The target is a DUF2958 domain-containing protein from Campylobacterota: MSKLIPQTLRSNIPDLCETEGSTNPLCHVKLFTPDSNWTWFIIEFSKADAKTCYGYVQGMDSELGYFTLEELESIHGPLGLAIERDISFTPTPLAQIKKDEHESR

The starting antibody Fv, numbered sequentially along each chain: VH: EVQLVQSGAEVKKPGESLKISCKGSGYISRDSFFGWVRQMPGKGLEWMGDILPLASLPYYSEKFKVQVTISADKSISTAYLQWSSLKASDTAMYYCARIEDRRKRMYSYWGQGTLVTVSS VL: DIVMTQTPLSLSVTPGQPASISCRSSQSLLLNDGKNKLHWYLQKPGQSPQLLIYEASNRYEGVPDRFSGSGSGTDFTLKISRVEAEDVGVYYCMQSRGRLYTFGQGTKVEIK

Modelled complex:
Amino acid sequence: MSKLIPQTLRSNIPDLCETEGSTNPLCHVKLFTPDSNWTWFIIEFSKADAKTCYGYVQGMDSELGYFTLEELESIHGPLGLAIERDISFTPTPLAQIKKDEHESR
Amino acid sequence: EVQLVQSGAEVKKPGESLKISCKGSGYISRDSFFGWVRQMPGKGLEWMGDILPLASLPYYSEKFKVQVTISADKSISTAYLQWSSLKASDTAMYYCARIEDRRKRMYSYWGQGTLVTVSS
Amino acid sequence: DIVMTQTPLSLSVTPGQPASISCRSSQSLLLNDGKNKLHWYLQKPGQSPQLLIYEASNRYEGVPDRFSGSGSGTDFTLKISRVEAEDVGVYYCMQSRGRLYTFGQGTKVEIK
Repeated sequence: MSKLIPQTLRSNIPDLCETEGSTNPLCHVKLFTPDSNWTWFIIEFSKADAKTCYGYVQGMDSELGYFTLEELESIHGPLGLAIERDISFTPTPLAQIKKDEHESR
Repeated sequence: EVQLVQSGAEVKKPGESLKISCKGSGYISRDSFFGWVRQMPGKGLEWMGDILPLASLPYYSEKFKVQVTISADKSISTAYLQWSSLKASDTAMYYCARIEDRRKRMYSYWGQGTLVTVSS
Repeated sequence: DIVMTQTPLSLSVTPGQPASISCRSSQSLLLNDGKNKLHWYLQKPGQSPQLLIYEASNRYEGVPDRFSGSGSGTDFTLKISRVEAEDVGVYYCMQSRGRLYTFGQGTKVEIK
């Protein structure tokens, strides 16, 4: 069971495709590379496979898309550091994430 | 150019199993959902279900969820429709179709169809 | 499940005359993005379905401008301003507002 999304958080995250009707869903979890500038904001998490996520990804560009915890667990940054969860992150609307991104440059 | 290519026509007997395929060619986003649509002879279109290949999690209309299995192989952008035991009433044309953008949720690309004939 | 009801189920049209097809849904198809998730498809004889109109009123690329869609919420209309021989086939509305999609029964359009 991946530690990137603890069990205590999973029940509050919408199932895969549950937010398809929203233009401003909540981002529930923030994952990041501690040794580079990539960030994943999780909006939906599949209850069926406990692996697949839908979210907002900030890297070279910023975009919405699907990714898996397995893929994230295989990623290591330039210093060999694994992806971590930002434990101070609270559920935040996607529009606010995008606004904060634009203002921070 | 995006195309959906389905496996060829099938002639089967009741009780046999069958797995038909729909392969995307050209650029296919890993975020694309593949849908399956049944058309019985002389009848209208019936949505059966869809799948995101990445998640391997199908969604079914209530009518079909115990009759068929929808699956996918994410590595080759291919979706499958499968019966464990065919019935004569499964005789139909089966189309696959693809959603490009989950916000628009429209089938802009369709396969050529797979005719399945089940007769004793 | 969202039920889609088309009227008429069959339509016989003199070439060059207009045609109008109605599609009603059991629930609103308007999504939070301000778009109606209602699409129109044509299945010509012996062919796969093809997309004509998406999100109620947008013509898909390559679709002639004699096709138009309108409506919002639960009531939608497809119009063909002048029916041509190549327009024969069965027209379907489809909703994708819900997670489980549904088609209308189809409207067969043929030339008198």

All structures and effects described here are computed predictions, not measurements.

## Variant 1: heavy R30T and L54P

Heavy R30T in CDR-H1 with heavy L54P in CDR-H2 ranks worse than the starting design, which remains the baseline. Heavy R30 normally forms a salt bridge with target E71 and a hydrogen bond to the backbone of target Y66, while heavy L54 rests against Y66. Threonine is short and neutral, and proline restricts the loop, so either could be responsible. The variant has no reliable modelled placement to check.

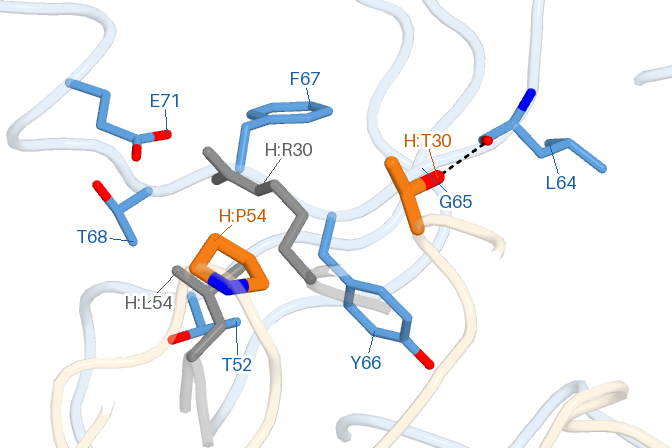
Heavy R30T and L54P near target Y66 and E71, with old side chains gray, new ones orange and target residues blue. Here and below, any dashes link polar atoms that lie close in one sampled model; only those that persist from model to model count as bonds in the text.

## Variant 2: heavy Y59I and R102I

The calculation disfavors heavy Y59I in CDR-H2 paired with heavy R102I in CDR-H3. In the baseline, heavy Y59 only grazes target L16, whereas heavy R102 lies against target E20, Y54 and Y66, pairs with E44 and hydrogen-bonds to Y66. Isoleucine cannot supply those polar interactions, making the arginine the likelier loss, though the new geometry is uncertain.

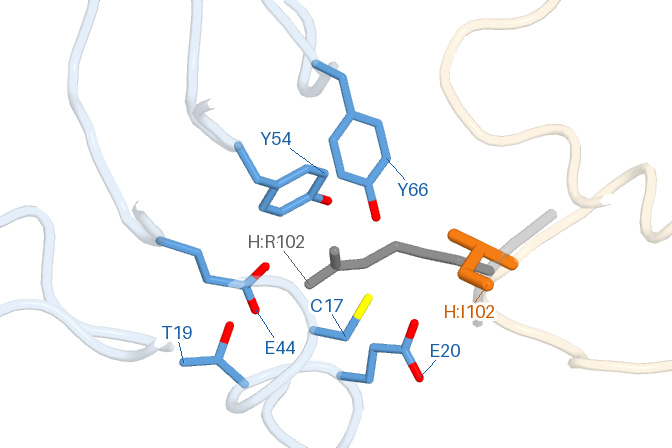
Heavy R102I, overlaid on the baseline pose, among target E20, E44, Y54 and Y66.

## Variant 3: heavy A55S and R105Y

Heavy A55S in CDR-H2 plus heavy R105Y in CDR-H3 is predicted to strengthen binding, and both enter the baseline. Heavy position 55 trades packing against target T52 for a hydrogen bond to target D49, a natural partner for a hydroxyl. Heavy Y105 gives up the salt bridge to target E20 and finds no stable partner.

Nearby, the heavy S56 backbone gains a hydrogen bond to target D49, heavy R103 gains one to target Y54, and heavy R102 shifts its packing from target Y54 to C17. The new bonds may outweigh the lost charge pair, but neither substitution is tested alone.

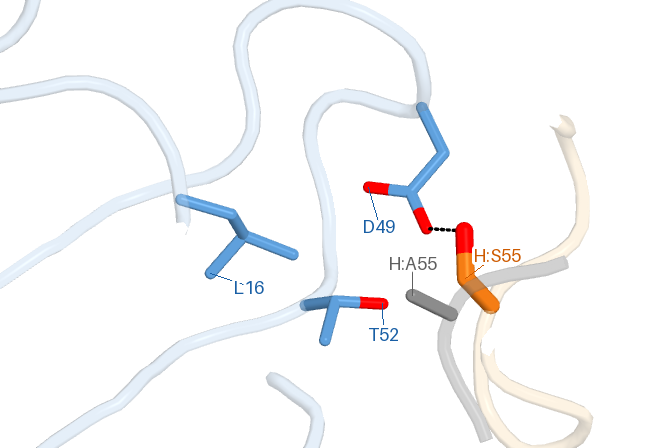
Heavy A55S beside target D49 and T52.

## Variant 4: heavy S56R and R103K, light L31T and D33N

Combining heavy S56R and R103K with light L31T and D33N ranks worse. In the baseline, the heavy S56 backbone bonds to target D49, and heavy R103 bonds to and leans on target Y54. In CDR-L1, light L31 and D33 touch target G21 and T23, respectively. Lysine keeps the charge but lacks arginine's flat, bond-donating tip, and threonine offers less nonpolar surface than leucine. Without a dependable pose, the cause stays open.

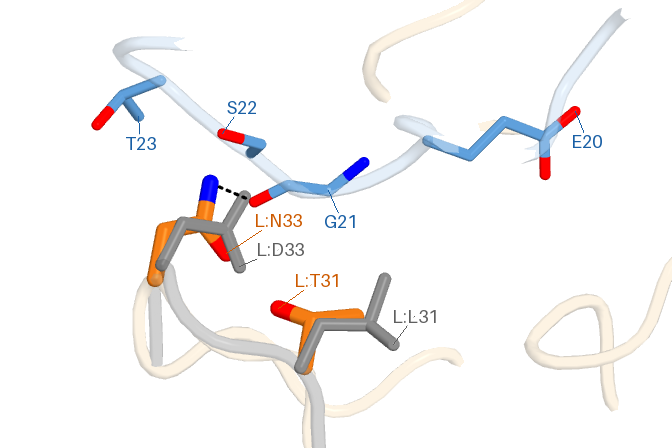
Light L31T and D33N by the target loop from E20 to T23.

## Variant 5: heavy F33W

With heavy F33W alone in CDR-H1, the design is expected to be a stronger binder and becomes the baseline. Phenylalanine simply packs against target Y66. Tryptophan keeps that contact, adds a hydrogen bond to Y66 and reaches target C17. Its larger ring and NH donor plausibly explain the gain, even though a backbone hydrogen bond between light N32 and target G21 disappears.

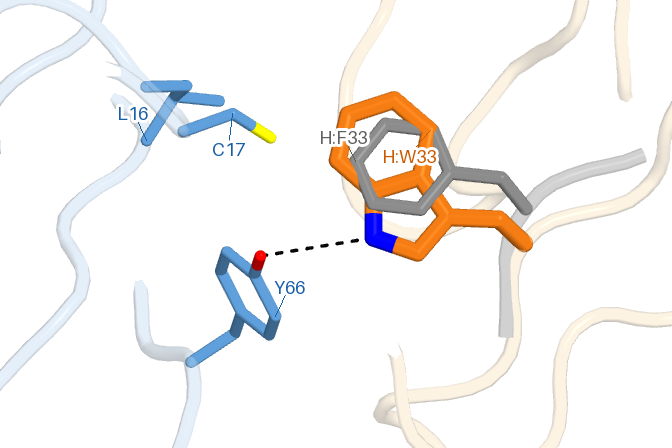
Heavy F33W with target L16, C17 and Y66.

## Variant 6: heavy D31W, S55L, L57F and R102N

Heavy D31W, S55L, L57F and R102N, spread over all three heavy CDRs, are strongly disfavored by the calculation. Beforehand, heavy D31 hydrogen-bonds to the target Y66 backbone, heavy S55 bonds to target D49, heavy L57 covers target A48 and D49, and heavy R102 pairs with target E20. The variant cannot be placed with confidence, but adding bulk while removing polar partners probably suits this surface poorly.

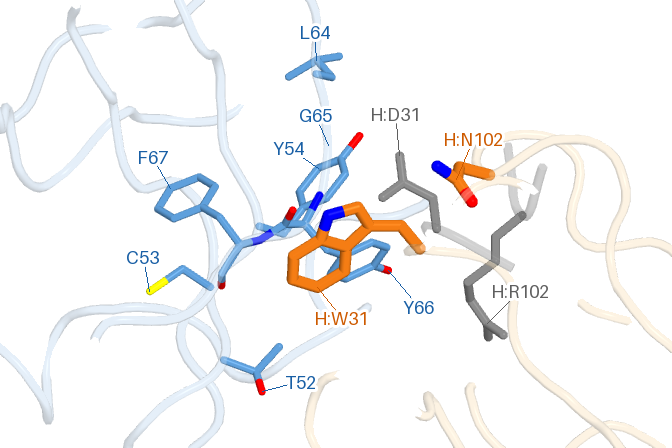
Heavy D31W and R102N, superimposed on the baseline pose, near target Y54, G65 and Y66.

## Variant 7: heavy D31E, W33V, L52Y and R103L

Together, heavy D31E, W33V, L52Y and R103L rank far worse. Heavy D31, W33 and L52 all contact target Y66 in the baseline, and heavy R103 hydrogen-bonds to target T19 and Y54. Resizing the side chains around Y66 may spoil its fit, and leucine's side chain cannot hydrogen-bond. Both explanations are inferences, since no trustworthy pose emerges.

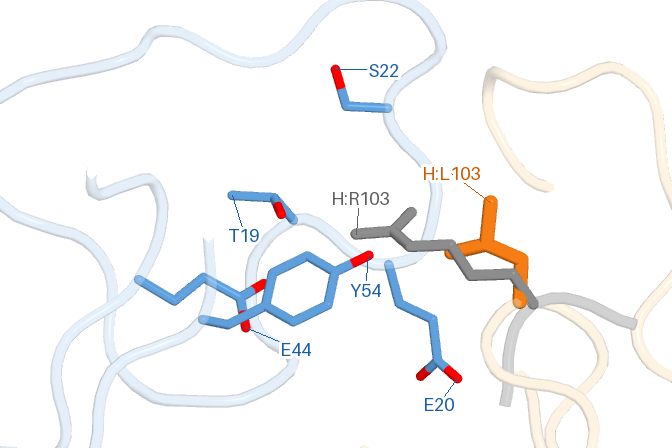
Heavy R103L, laid onto the baseline pose, near target T19, E20 and Y54.

## Variant 8: heavy L54F and R102K, light N32Q and D33S

Heavy L54F and R102K with light N32Q and D33S leave the ranking essentially unchanged, so the baseline stays. Heavy F54 keeps contact with target F67 and T68 but loses Y66. Heavy K102 leaves target C17 and E20 for a salt bridge with E63 and a hydrogen bond to the L64 backbone. Both new light residues merely brush the target, while heavy S55 and L57 pick up target T52. Gains and losses may cancel, with a cation at heavy 102 able to find another acid.

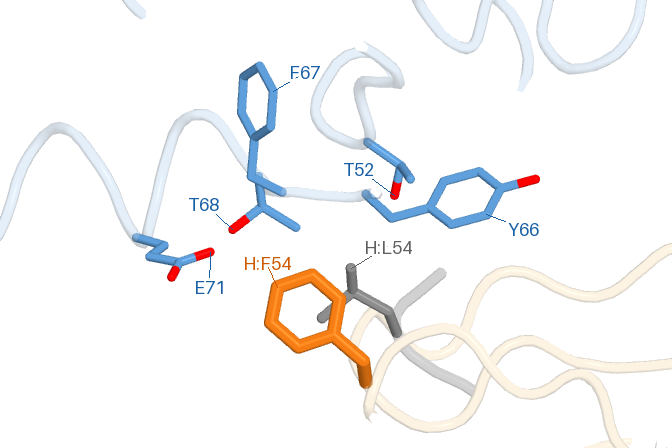
Heavy L54F next to target Y66, F67 and T68.

## Variant 9: heavy R30H, L54E, L57R and Y59F

Heavy R30H, L54E, L57R and Y59F are predicted to weaken binding greatly. The set removes the arginine that pairs with target E71 and puts charges in place of leucines that lie against target Y66 to T68 and against A48 and D49. Heavy Y59 has only glancing contacts to lose. Burying charge at packing sites could be costly, although the modelled arrangement is too uncertain to confirm it.

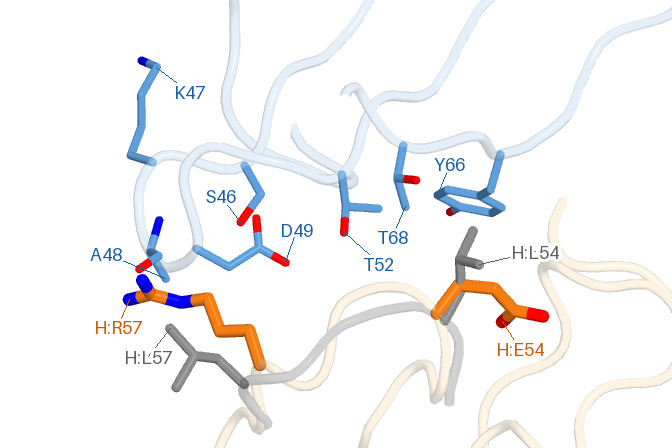
Heavy L54E and L57R, overlaid on the baseline pose, near target A48, D49, Y66 and T68.

## Variant 10: heavy R30T and L57V

A weaker binder is expected from heavy R30T with L57V. Heavy T30 loses the salt bridge to target E71, and the shorter heavy V57 keeps target A48 but not D49. Heavy D31 also loses its hydrogen bond to the target Y66 backbone, and heavy R102 comes off target C17. The missing salt bridge is a reasonable suspect, but this pair does not isolate it.

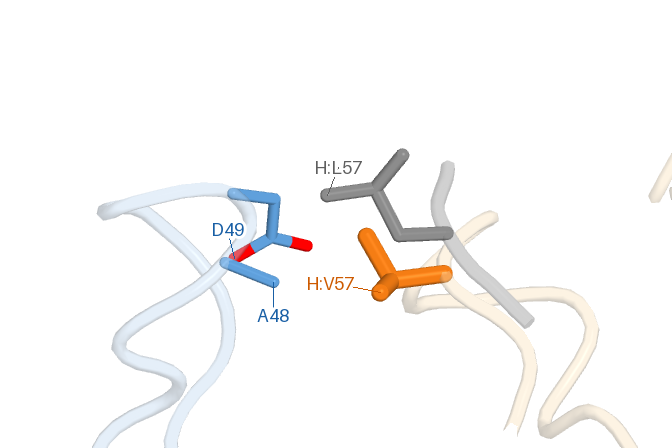
Heavy L57V beside target A48 and D49.

## Variant 11: heavy R30H

On its own, heavy R30H ranks far worse. Histidine, shorter and mostly neutral, only skims target E71 where arginine forms a salt bridge. The bond from heavy D31 to the target Y66 backbone vanishes again, suggesting that the arginine both supplies a charge pair and holds its CDR-H1 neighbor in place.

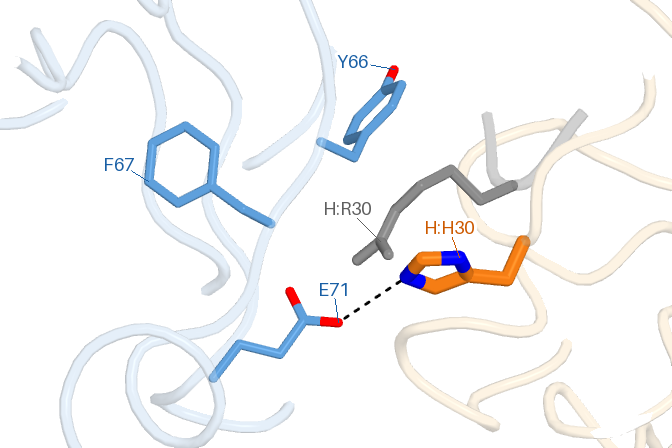
Heavy R30H with target Y66, F67 and E71.

## Variant 12: heavy R102Y, light R99T

The calculation heavily disfavors heavy R102Y combined with light R99T in CDR-L3. Both arginines touch target C17 in the baseline, and heavy R102 also pairs with target E20. Removing positive charge beside this acidic loop is a likely cause, but the pose is unresolved and the effect cannot be divided between them.

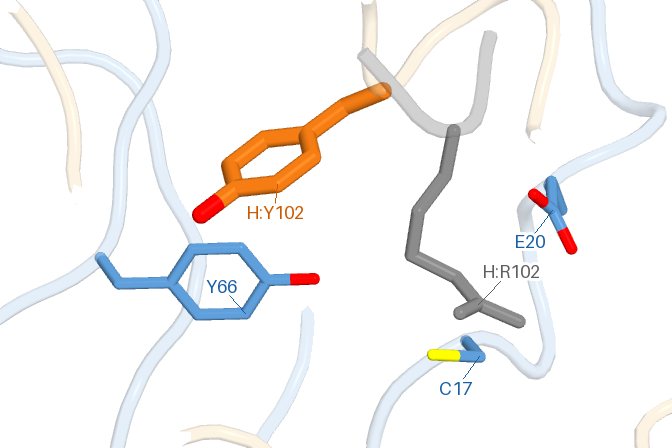
Heavy R102Y, superimposed on the baseline pose, near target C17, E20 and Y66.

## Variant 13: heavy Y59F

Heavy Y59F alone is predicted to weaken binding. The tyrosine lightly touches target D15 and L16, while phenylalanine makes no persistent contact, and heavy R102 loses its packing against target C17. The hydroxyl may help position this edge of the interface, though such faint contacts do not fully explain the drop.

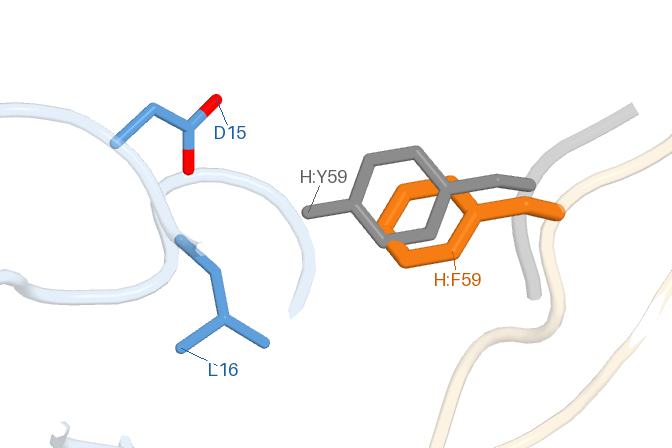
Heavy Y59F near target D15 and L16.

## Variant 14: heavy P58T

Heavy P58T in CDR-H2 ranks far better and is carried forward. Neither proline nor threonine makes a lasting target contact, so the effect looks indirect. Heavy S55 gains hydrogen bonds to target T52 and, through backbone, K51, and heavy D31 now meets target G65. Meanwhile, heavy W33 loses target C17 and its hydrogen bond to Y66, and heavy L57 leaves target A48. Releasing proline's backbone constraint may let the loop settle more favorably.

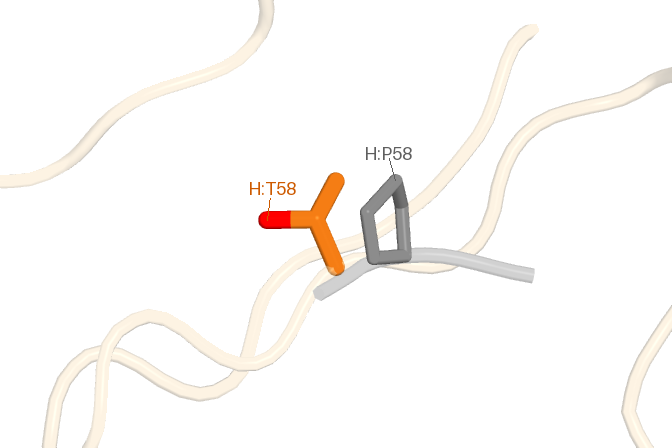
Heavy P58T, with no target residue close enough to draw.

## Variant 15: heavy L57V and Y105R, light K37V and R99K

Heavy L57V and Y105R with light K37V and R99K are favored by the calculation, and all are kept. Heavy V57 retains target D49 and T52 and adds L16. The restored heavy R105 lies against target C17 and pairs with E20, while light position 37 in CDR-L1 gives up its own salt bridge to E20. Light K99 preserves arginine's salt bridge to target D15 and its contact with C17.

Elsewhere, heavy W33 regains its hydrogen bond to target Y66, and heavy R103 loses contacts with target E44 and Y54. Target E20 appears to switch partners, but no single substitution can take the credit.

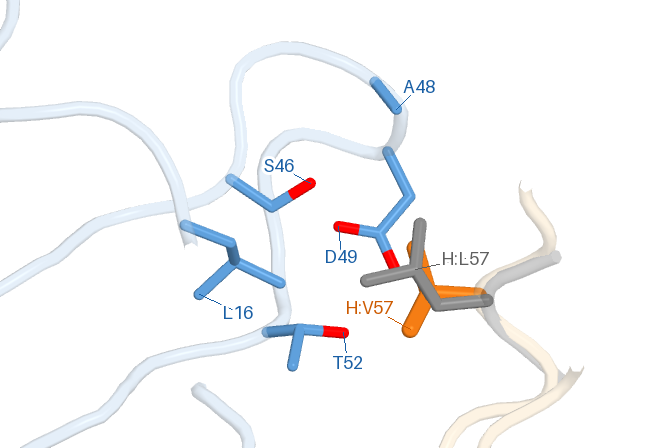
Heavy L57V among target L16, D49 and T52.

## The resulting design

Variant 15 is the best overall, ranking far better than the start with a confidently predicted interface. It carries heavy F33W, A55S, L57V and P58T, plus light K37V and R99K.

Its sequence: VH: EVQLVQSGAEVKKPGESLKISCKGSGYISRDSWFGWVRQMPGKGLEWMGDILPLSSVTYYSEKFKVQVTISADKSISTAYLQWSSLKASDTAMYYCARIEDRRKRMYSYWGQGTLVTVSS VL: DIVMTQTPLSLSVTPGQPASISCRSSQSLLLNDGKNVLHWYLQKPGQSPQLLIYEASNRYEGVPDRFSGSGSGTDFTLKISRVEAEDVGVYYCMQSRGKLYTFGQGTKVEIK

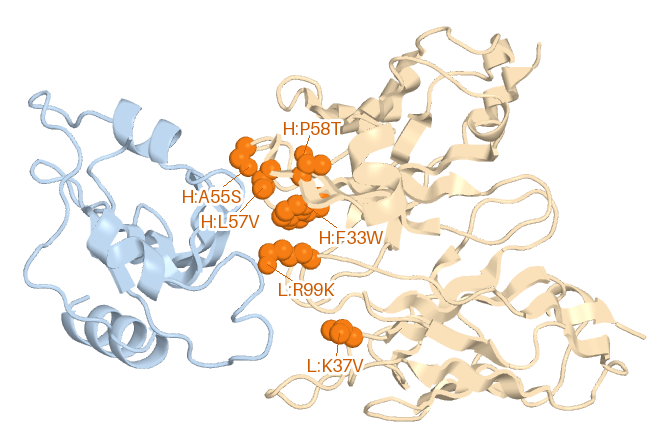
The final complex, with the target pale blue, the binder pale orange and side chains that differ from the start as orange spheres.

## What this target wants

The predictions favor a close fit around target Y66, supplied by heavy D31, W33, L52 and L54, with tryptophan preferred over phenylalanine at heavy 33. They also favor cations facing the surrounding acids: heavy R30 at target E71, heavy R102 at E44, heavy R105 at E20 and light K99 at D15. The case for arginine is clearest at heavy 30, while lysine is tolerated at heavy 102 in one combination.

Near target D49 and T52, the favored designs have a small polar residue at heavy 55, an aliphatic one at heavy 57 and threonine instead of proline at heavy 58. Light L31 and D33 cover target G21. Heavy 57 and 105 need judging in context, since valine at 57 appears in both better and worse variants, and both directions of the swap at 105 accompany gains.

The calculation argues against replacing heavy R30 or removing the heavy Y59 hydroxyl. On evidence from combined substitutions only, it also disfavors neutral residues at heavy 102, charges at heavy 54 and 57, and resizing several side chains around target Y66 at once.